Researcher: The target is a CarD-like/TRCF RNAP-interacting domain-containing protein from Bacteroidota.

Target sequence: MKIQTGDIFSIKTNKGYGFIQYVENIEVFGEYVRILAPIKAEKNITQSEIDEMERWNIYFPLKIAHRRKIVDFIGKYELPSNYVAHENVRTEHNIRGEHLGWRIVNRKTLAAEFKKKLDEKDLKLSPHGIFNDTLIIEYLESDWKLENWR

Starting binder sequence: NDMKQYIKHIVGMMVQKAQAAEDPMKSFKKLVKAFKKVVEKNPDKKANLKEVEKQIKKGMKEIKAFEAEMAKQ

A model of the two together, with the target as the first chain:
């Protein structure tokens, strides 16, 4: 299956179906996606729901997950109007379990800046990482939020 | 060193991506090639080439162990 920008997939959780939208392929880490806000009893979603702010963005091996039937293809939809995923992402800077601060990373160039403390704008930045299906499901089921990751 | 921990994180992501692939070692080697191009273009990472090679070597070992474990199943 050839995945196109805007394509929507569902993923089953213990709270219902979550939804994932394909954004773009980035050279090093592959498929970059939106983890969408709705969790629904049925595998359907509207463009209005897709246009809402995503929970977070992440690299996710979407094509492989679909091949393995971990996610179901829902349909071809659009990204929100004028959608641009944040160029920057963030990760914790931990040494031997001690949290020393954060790295702000440009996900395309991999340039990084260390920050001891996040600014208010940094709280909107998604993780710099690759999630598997298990972690996406756990984060959806626990209602994980970027603003609480500080 | 902040850059050394960042390099460790990046190679860790490469290992995770490779483990999801049909052929983990082939995938990891392809990722290494792409990452080395990024290193060439980034002075901070280029200045830490010893750490880059160290983490890549560790990643190769992790992928070999992963493939060995897959073979048991």
């Amino acid at each position: 299956m050839k995945i196109q920008t805007g394509d929507i997939f569902s993923i089953k959780t213990n709270k219902g179906y979550g939804f994932i939208q394909y954004v773009e392929n980035i050279e090093v880490f592959g498929e970059y996606v939106r983890i969408l806000a709705p969790i629904k009893a049925e595998k359907n979603i509207t463009q209005s729901e897709i246009d809402e702010m995503e929970r977070w963005n992440i690299y996710f091996p979407l094509k492989i997950a679909h091949r393995r039937k971990i996610v179901d293809f829902i349909g071809k939809y659009e990204l929100p109007s004028n959608y641009v995923a944040h160029e920057n992402v963030r990760t914790e800077h931990n040494i031997r379990g001690e949290h020393l601060g954060w790295r702000i990373v440009n996900r395309k160039t991999l340039a990084a800046e260390f920050k001891k403390k996040l600014d208010e704008k940094d709280l909107k930045l998604s993780p710099h990482g690759i999630f598997n299906d298990t972690l996406i499901i756990e984060y959806l089921e626990s209602d994980w939020k970027l603003e609480n990751w500080r | 060193n902040d850059m050394k921990q960042y390099i460790k994180h990046i190679v860790g992501m490469m290992v995770q991506k490779a483990q999801a692939a049909e052929d983990p070692m082939k995938s990891f080697k392809k990722l290494v090639k792409a990452f080395k191009k990024v290193v060439e273009k980034n002075p901070d990472k280029k200045a830490n080439l010893k750490e880059v090679e160290k983490q890549i070597k560790k990643g190769m070992k992790e992928i070999k162990a992963f493939e060995a474990e897959m073979a048991k199943q």

Modeller: All structures and binding effects here are computed predictions, with no experimental measurements behind them.

Researcher: The first round is Y6R+H9N, in the binder's first helix. Y6 rests against target R103, V105, L110 and A112 and hydrogen-bonds to the L110 backbone. H9 touches target T91 and hydrogen-bonds to the H128 backbone. What happens?

Modeller: The pair is computed to be strongly unfavorable, so the starting design remains the template. No reliable bound arrangement emerges. Removing two rings that both pack and hydrogen-bond is a plausible cause, but their separate costs are unresolved.

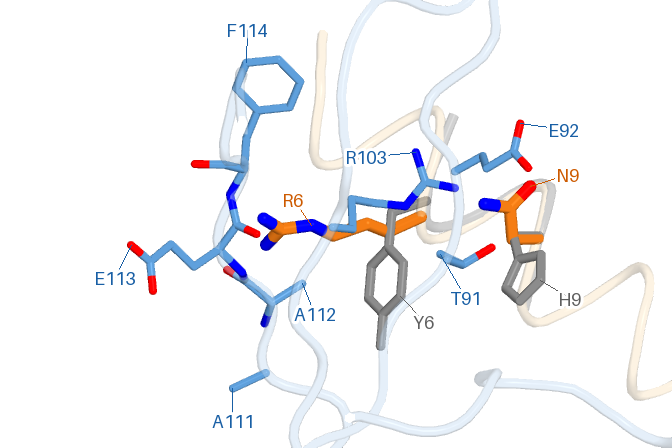
Y6R+H9N is laid onto the earlier pose near target T91, R103 and A112, with old side chains gray, new ones orange and target residues blue. In every panel, a dashed line is a polar contact in that particular model; the discussion ignores those that don't recur across predictions.

Researcher: What about E22D? This glutamate sits in a binder loop and only grazes target R67.

Modeller: That variant is superior by the score and becomes the template. D22 forms a salt bridge with target R67. Aspartate is one carbon shorter, which may place the same negative charge better against the arginine. Elsewhere, binder D2 gains a backbone hydrogen bond to target R103 and loses contact with F114.

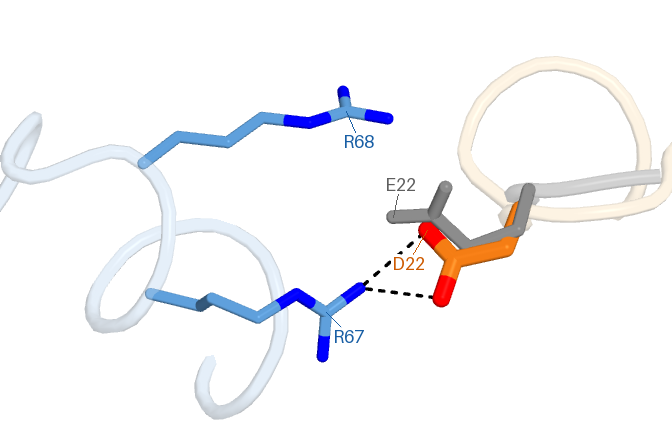
Binder swap E22D is shown with target R67 and R68.

Researcher: And H9N alone, replacing the histidine that meets target T91 and the H128 backbone?

Modeller: It is far less likely to bind, by the model, and its placement is uncertain even with binder Y6 intact. Asparagine can hydrogen-bond, but probably lacks the reach and shape of the histidine ring.

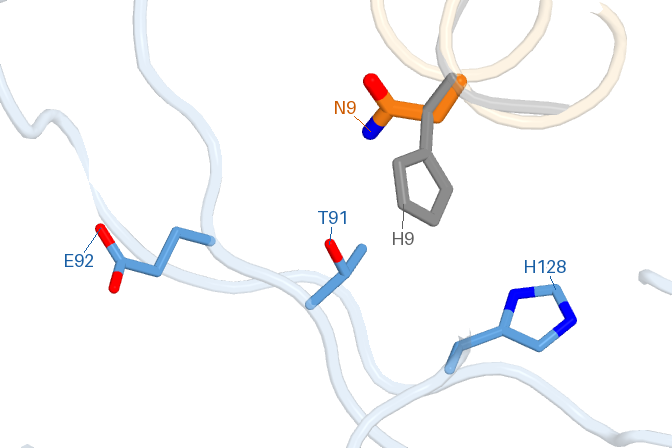
H9N is overlaid on the earlier pose beside target T91, E92 and H128.

Researcher: Next is D2Y+M13I, both in the first helix. D2 has that backbone bond to target R103, while M13 nestles among target F29, Y59, H128, G129 and I130.

Modeller: Together they are far inferior by the score, with no dependable complex. Isoleucine branches close to the backbone and may fit poorly where flexible methionine lies, although this round cannot divide the blame.

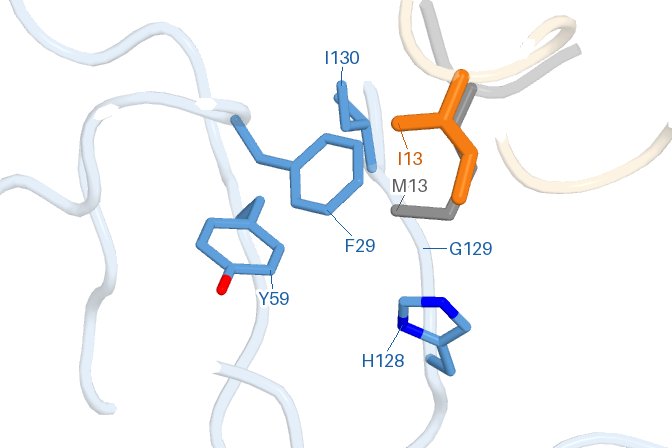
M13I is shown among target F29, Y59, H128, G129 and I130.

Researcher: How does Y6K+Q16V fare in the same helix? Y6 lies against target R103, V105 and A112 and bonds to the L110 backbone, whereas Q16 just brushes target I130.

Modeller: It is computed to be highly unfavorable, and the binder cannot be placed with confidence. I suspect the lysine, which removes an aromatic surface and puts positive charge near target R103, as arginine would. Neither Y6 swap is made alone, however.

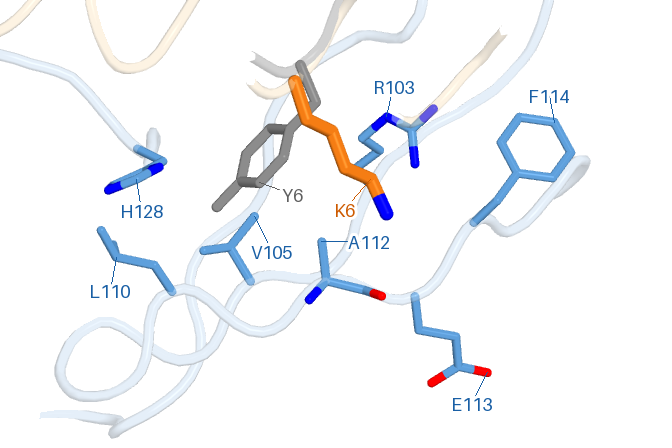
Y6K is superimposed on the earlier pose near target R103, V105, L110 and A112.

Researcher: Suppose the only swap is M13V, at the methionine that reaches target F29, Y59 and H128 through I130.

Modeller: By the model, binding becomes much less likely, and no clear pose is found. Valine is hydrophobic too, so greasiness alone seems insufficient. Spanning this patch probably takes methionine's length and flexibility.

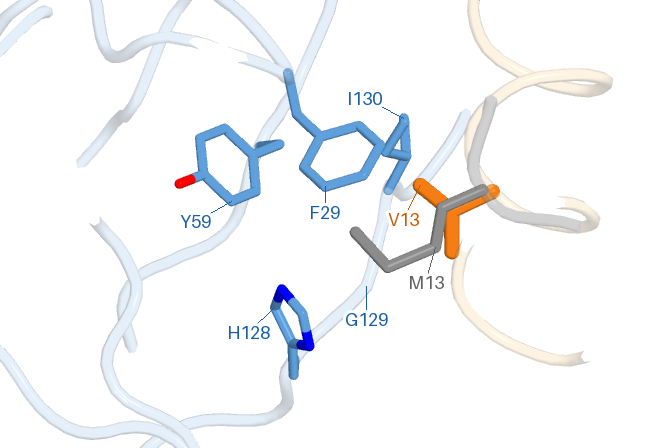
M13V is laid onto the earlier pose among target F29, Y59, H128 and I130.

Researcher: What does H9L do, given the histidine's packing on target T91 and its bond to the H128 backbone?

Modeller: It is far inferior by the score. Leucine still touches target T91, but its side chain cannot make the hydrogen bond. Binder M13 also loses target Y59, and binder A20 loses target P61. Filling the space apparently cannot replace a well-aimed polar contact.

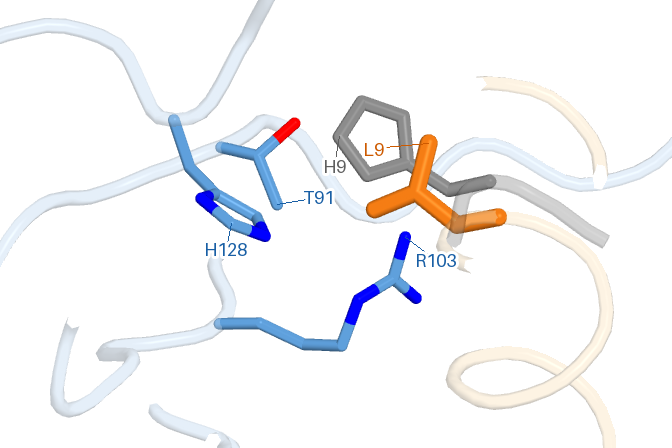
Binder swap H9L appears beside target T91, R103 and H128.

Researcher: H9Y puts a different polar ring at that site by target T91 and H128. How does it compare?

Modeller: It is computed to be very unfavorable, leaving no trustworthy contacts to read. Tyrosine is longer, so its hydroxyl may overshoot the backbone group that histidine reaches. The site seems to need both the size and the bonding geometry of histidine.

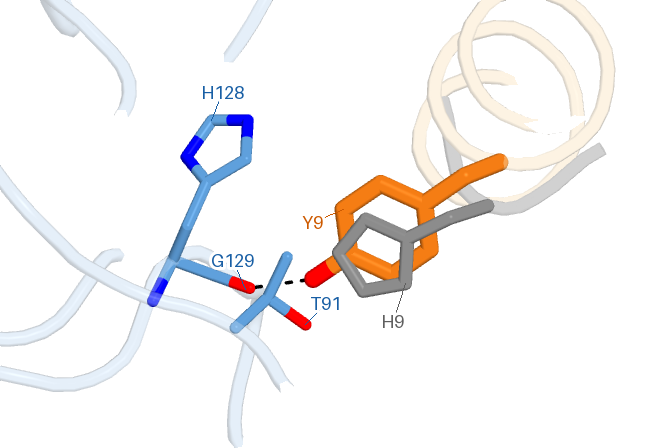
H9Y is shown with target T91, H128 and G129.

Researcher: Further along the first helix comes K17Q. The lysine lies against target F29 and I130 and hydrogen-bonds to the F29 backbone.

Modeller: This variant is less likely to bind, by the model. Glutamine keeps the F29 packing but loses the bond and the I130 contact, perhaps because it is shorter. Binder D2, I10 and Q16 gain contacts, while M14 and A34 lose theirs with target F29 and V28, respectively.

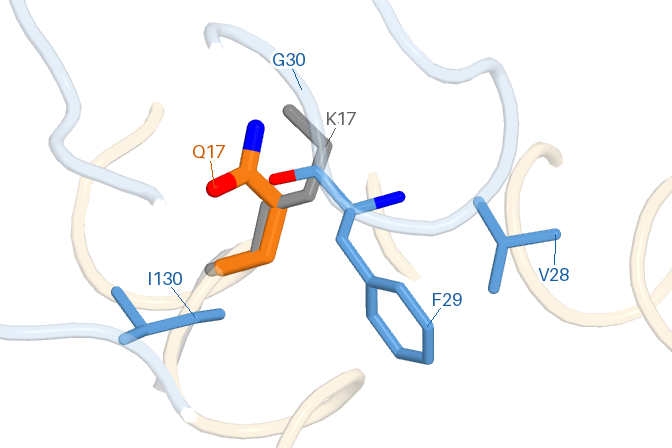
K17Q is shown near target V28, F29, G30 and I130.

Researcher: And K17G, which removes the side chain meeting target F29 and I130?

Modeller: It is inferior to the template by the score. Glycine only skims target I130. Binder I10 picks up target F29, but binder A20 loses target P61. The likely cost is lysine's missing packing and hydrogen bond, and glycine may also loosen the helix.

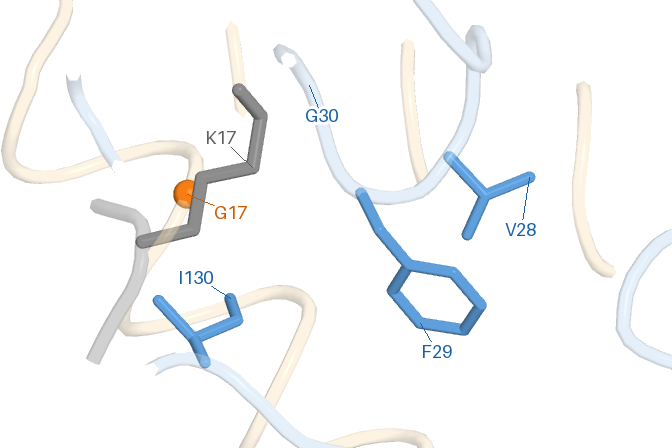
K17G appears alongside target V28, F29, G30 and I130.

Researcher: What happens with M13S, where methionine contacts the target patch around F29, Y59 and I130?

Modeller: The swap is computed to be strongly unfavorable, with no convincing bound structure. Small, polar serine would probably leave that largely hydrophobic surface uncovered.

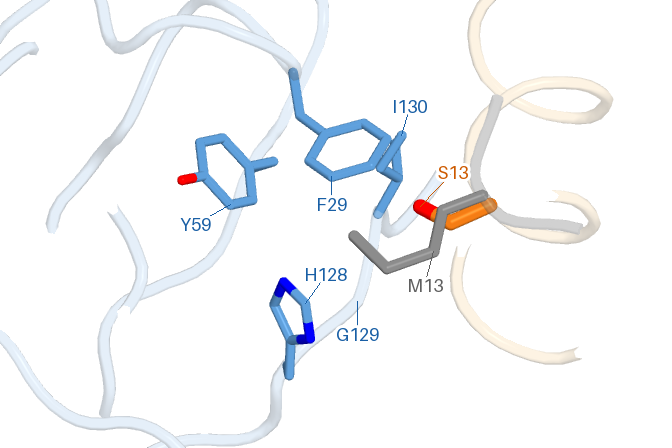
M13S is overlaid on the earlier pose with target F29, Y59, H128 and I130.

Researcher: K17E reverses the charge of the residue that touches target I130 and bonds to the F29 backbone. What is the result?

Modeller: Binding is far less likely, by the model, a larger setback than with glutamine or glycine. The pose is unresolved. Lysine presumably donates its hydrogen bond to a backbone carbonyl, which glutamate would instead repel.

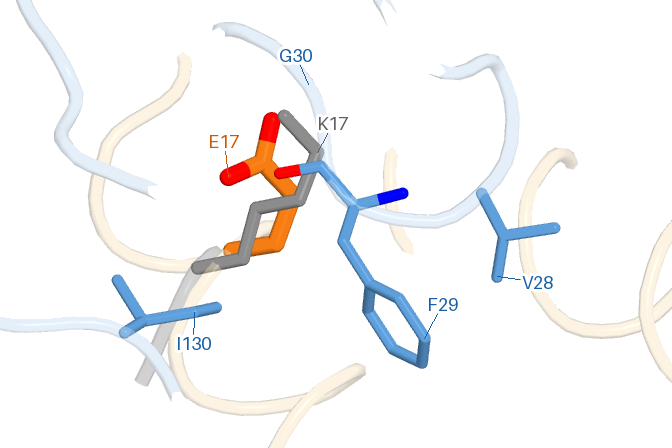
K17E is drawn with target V28, F29, G30 and I130.

Researcher: Now take Q5E+M13P. Q5, also in the first helix, touches and hydrogen-bonds to target H93, and M13 covers the patch around target F29 and Y59.

Modeller: The combination is much inferior by the score and yields no reliable pose. Proline lacks the backbone hydrogen a helix needs and cannot mimic methionine's reach. That could explain the result, though Q5E may contribute.

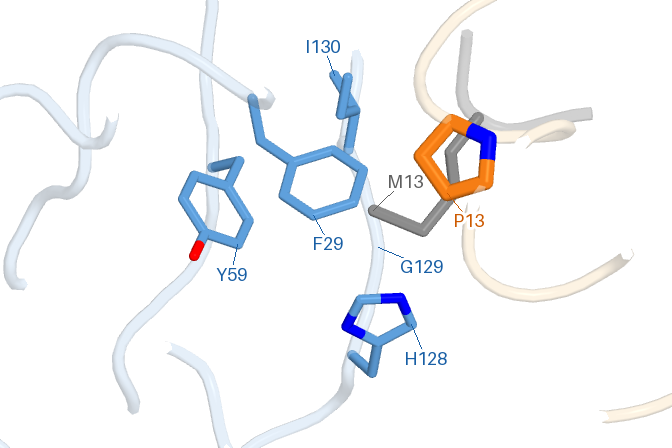
M13P is shown beside target F29, Y59, H128, G129 and I130.

Researcher: What about I10S+M13Q? In that helix, I10 leans on target L110, and M13 meets target F29, Y59 and H128 through I130.

Modeller: This pair is computed to be highly unfavorable, and its docking is uncertain. Glutamine roughly matches methionine's length, but its polar tip may suit the patch poorly. Serine also removes hydrophobic bulk, so neither swap can be singled out.

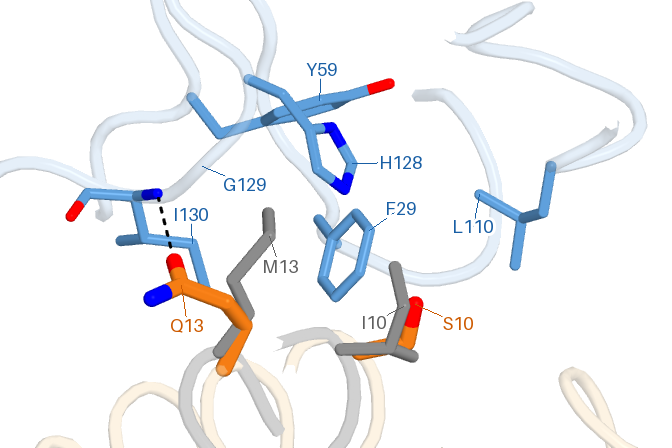
I10S+M13Q is shown with target F29, Y59, L110, H128 and I130.

Researcher: How about D2F, near the start of the first helix? The aspartate's only contact is a backbone hydrogen bond to target R103.

Modeller: That design is more likely to bind, by the model, so the template now carries D2F+E22D. Phenylalanine settles against target H93, R103, A112, E113 and F114. Its broad ring probably covers a strand surface that aspartate leaves mostly unused. This hints that M13I is the trouble in D2Y+M13I, although tyrosine need not behave like phenylalanine.

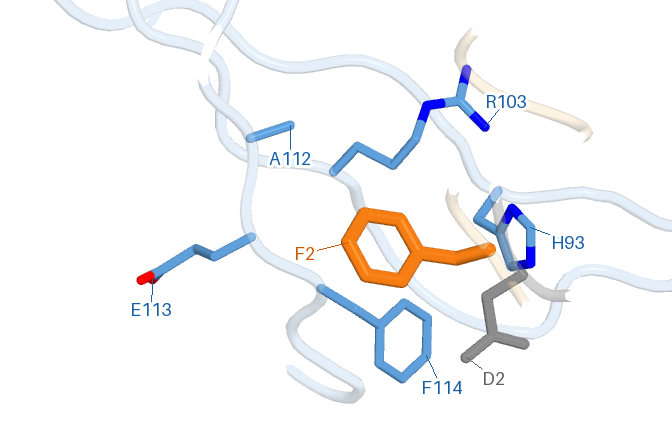
D2F is shown among target H93, R103, A112, E113 and F114.

Researcher: On this template, what does M13P do alone? The methionine still contacts target F29, Y59 and H128 through I130.

Modeller: It is far inferior by the score, with no credible placement. Proline is enough for that without Q5E, probably by distorting the helix and stripping away methionine's packing.

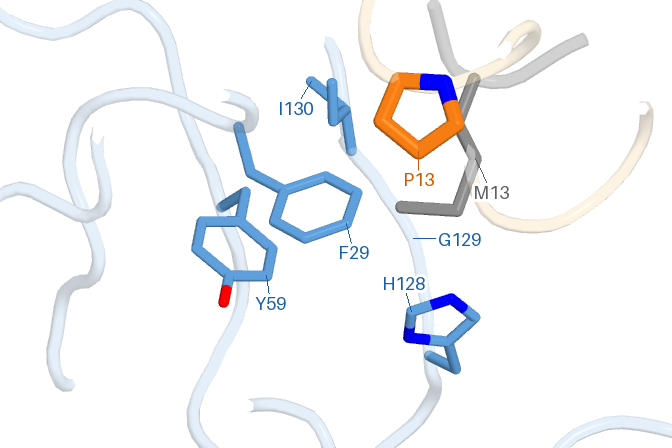
M13P appears with target F29, Y59, H128, G129 and I130.

Researcher: And I10E+Q16K? In this template's first helix, I10 only grazes target F29, and Q16 hydrogen-bonds to the backbone of target I130.

Modeller: The pair is computed to be favorable and is carried forward. E10 lies against target F29 and L110 and hydrogen-bonds to H128, while K16 gives up the backbone bond and just brushes I130. Binder K17 gains packing on target I130, though binder Y6 and H9 lose packing on target L110 and T91, respectively. Glutamate's new contacts may outweigh those losses, but neither swap is isolated.

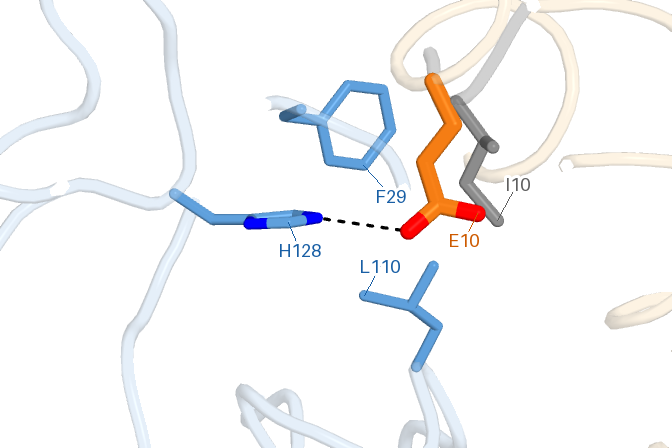
I10E is shown beside target F29, L110 and H128.

Researcher: Which design comes out best overall?

Modeller: The one carrying D2F+I10E+Q16K+E22D. It is far superior to the start by the score, and its interface is predicted with confidence.

Its sequence is: NFMKQYIKHEVGMMVKKAQAADDPMKSFKKLVKAFKKVVEKNPDKKANLKEVEKQIKKGMKEIKAFEAEMAKQ

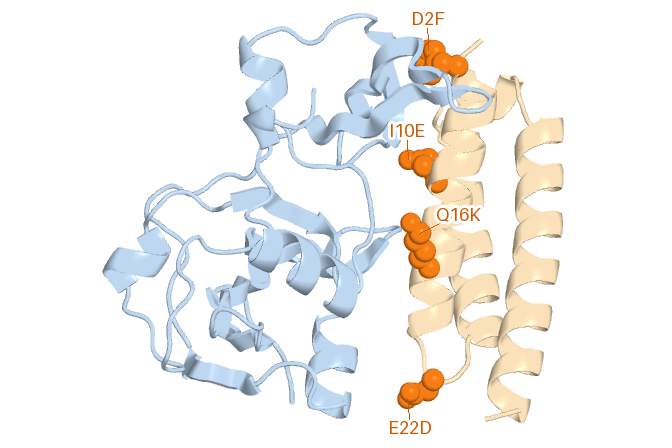
The whole final complex shows the target in pale blue and the binder in pale orange, with side chains that differ from the start as orange spheres.

Researcher: So what does this target want from a binder?

Modeller: The predictions favor an interface carried mainly by the binder's first helix. They favor phenylalanine at position 2 against the target strands around H93 and F114, histidine at 9 bonding to the target's H128 backbone, long, flexible methionine at 13 across target F29, Y59 and I130, and lysine at 17 beside target F29. In the loop, aspartate at 22 pairs with target R67 and, in the final design, R68.

Tyrosine at binder position 6 and glutamate at 10 with lysine at 16 also appear favored, though that evidence comes only from paired swaps. Binder L31, A34, V38 and K45 add contacts from the other helices but are never varied.

The predictions argue against replacing binder H9 with asparagine, leucine or tyrosine, putting short, branched or polar residues or proline at 13, and shortening K17 or, especially, reversing its charge.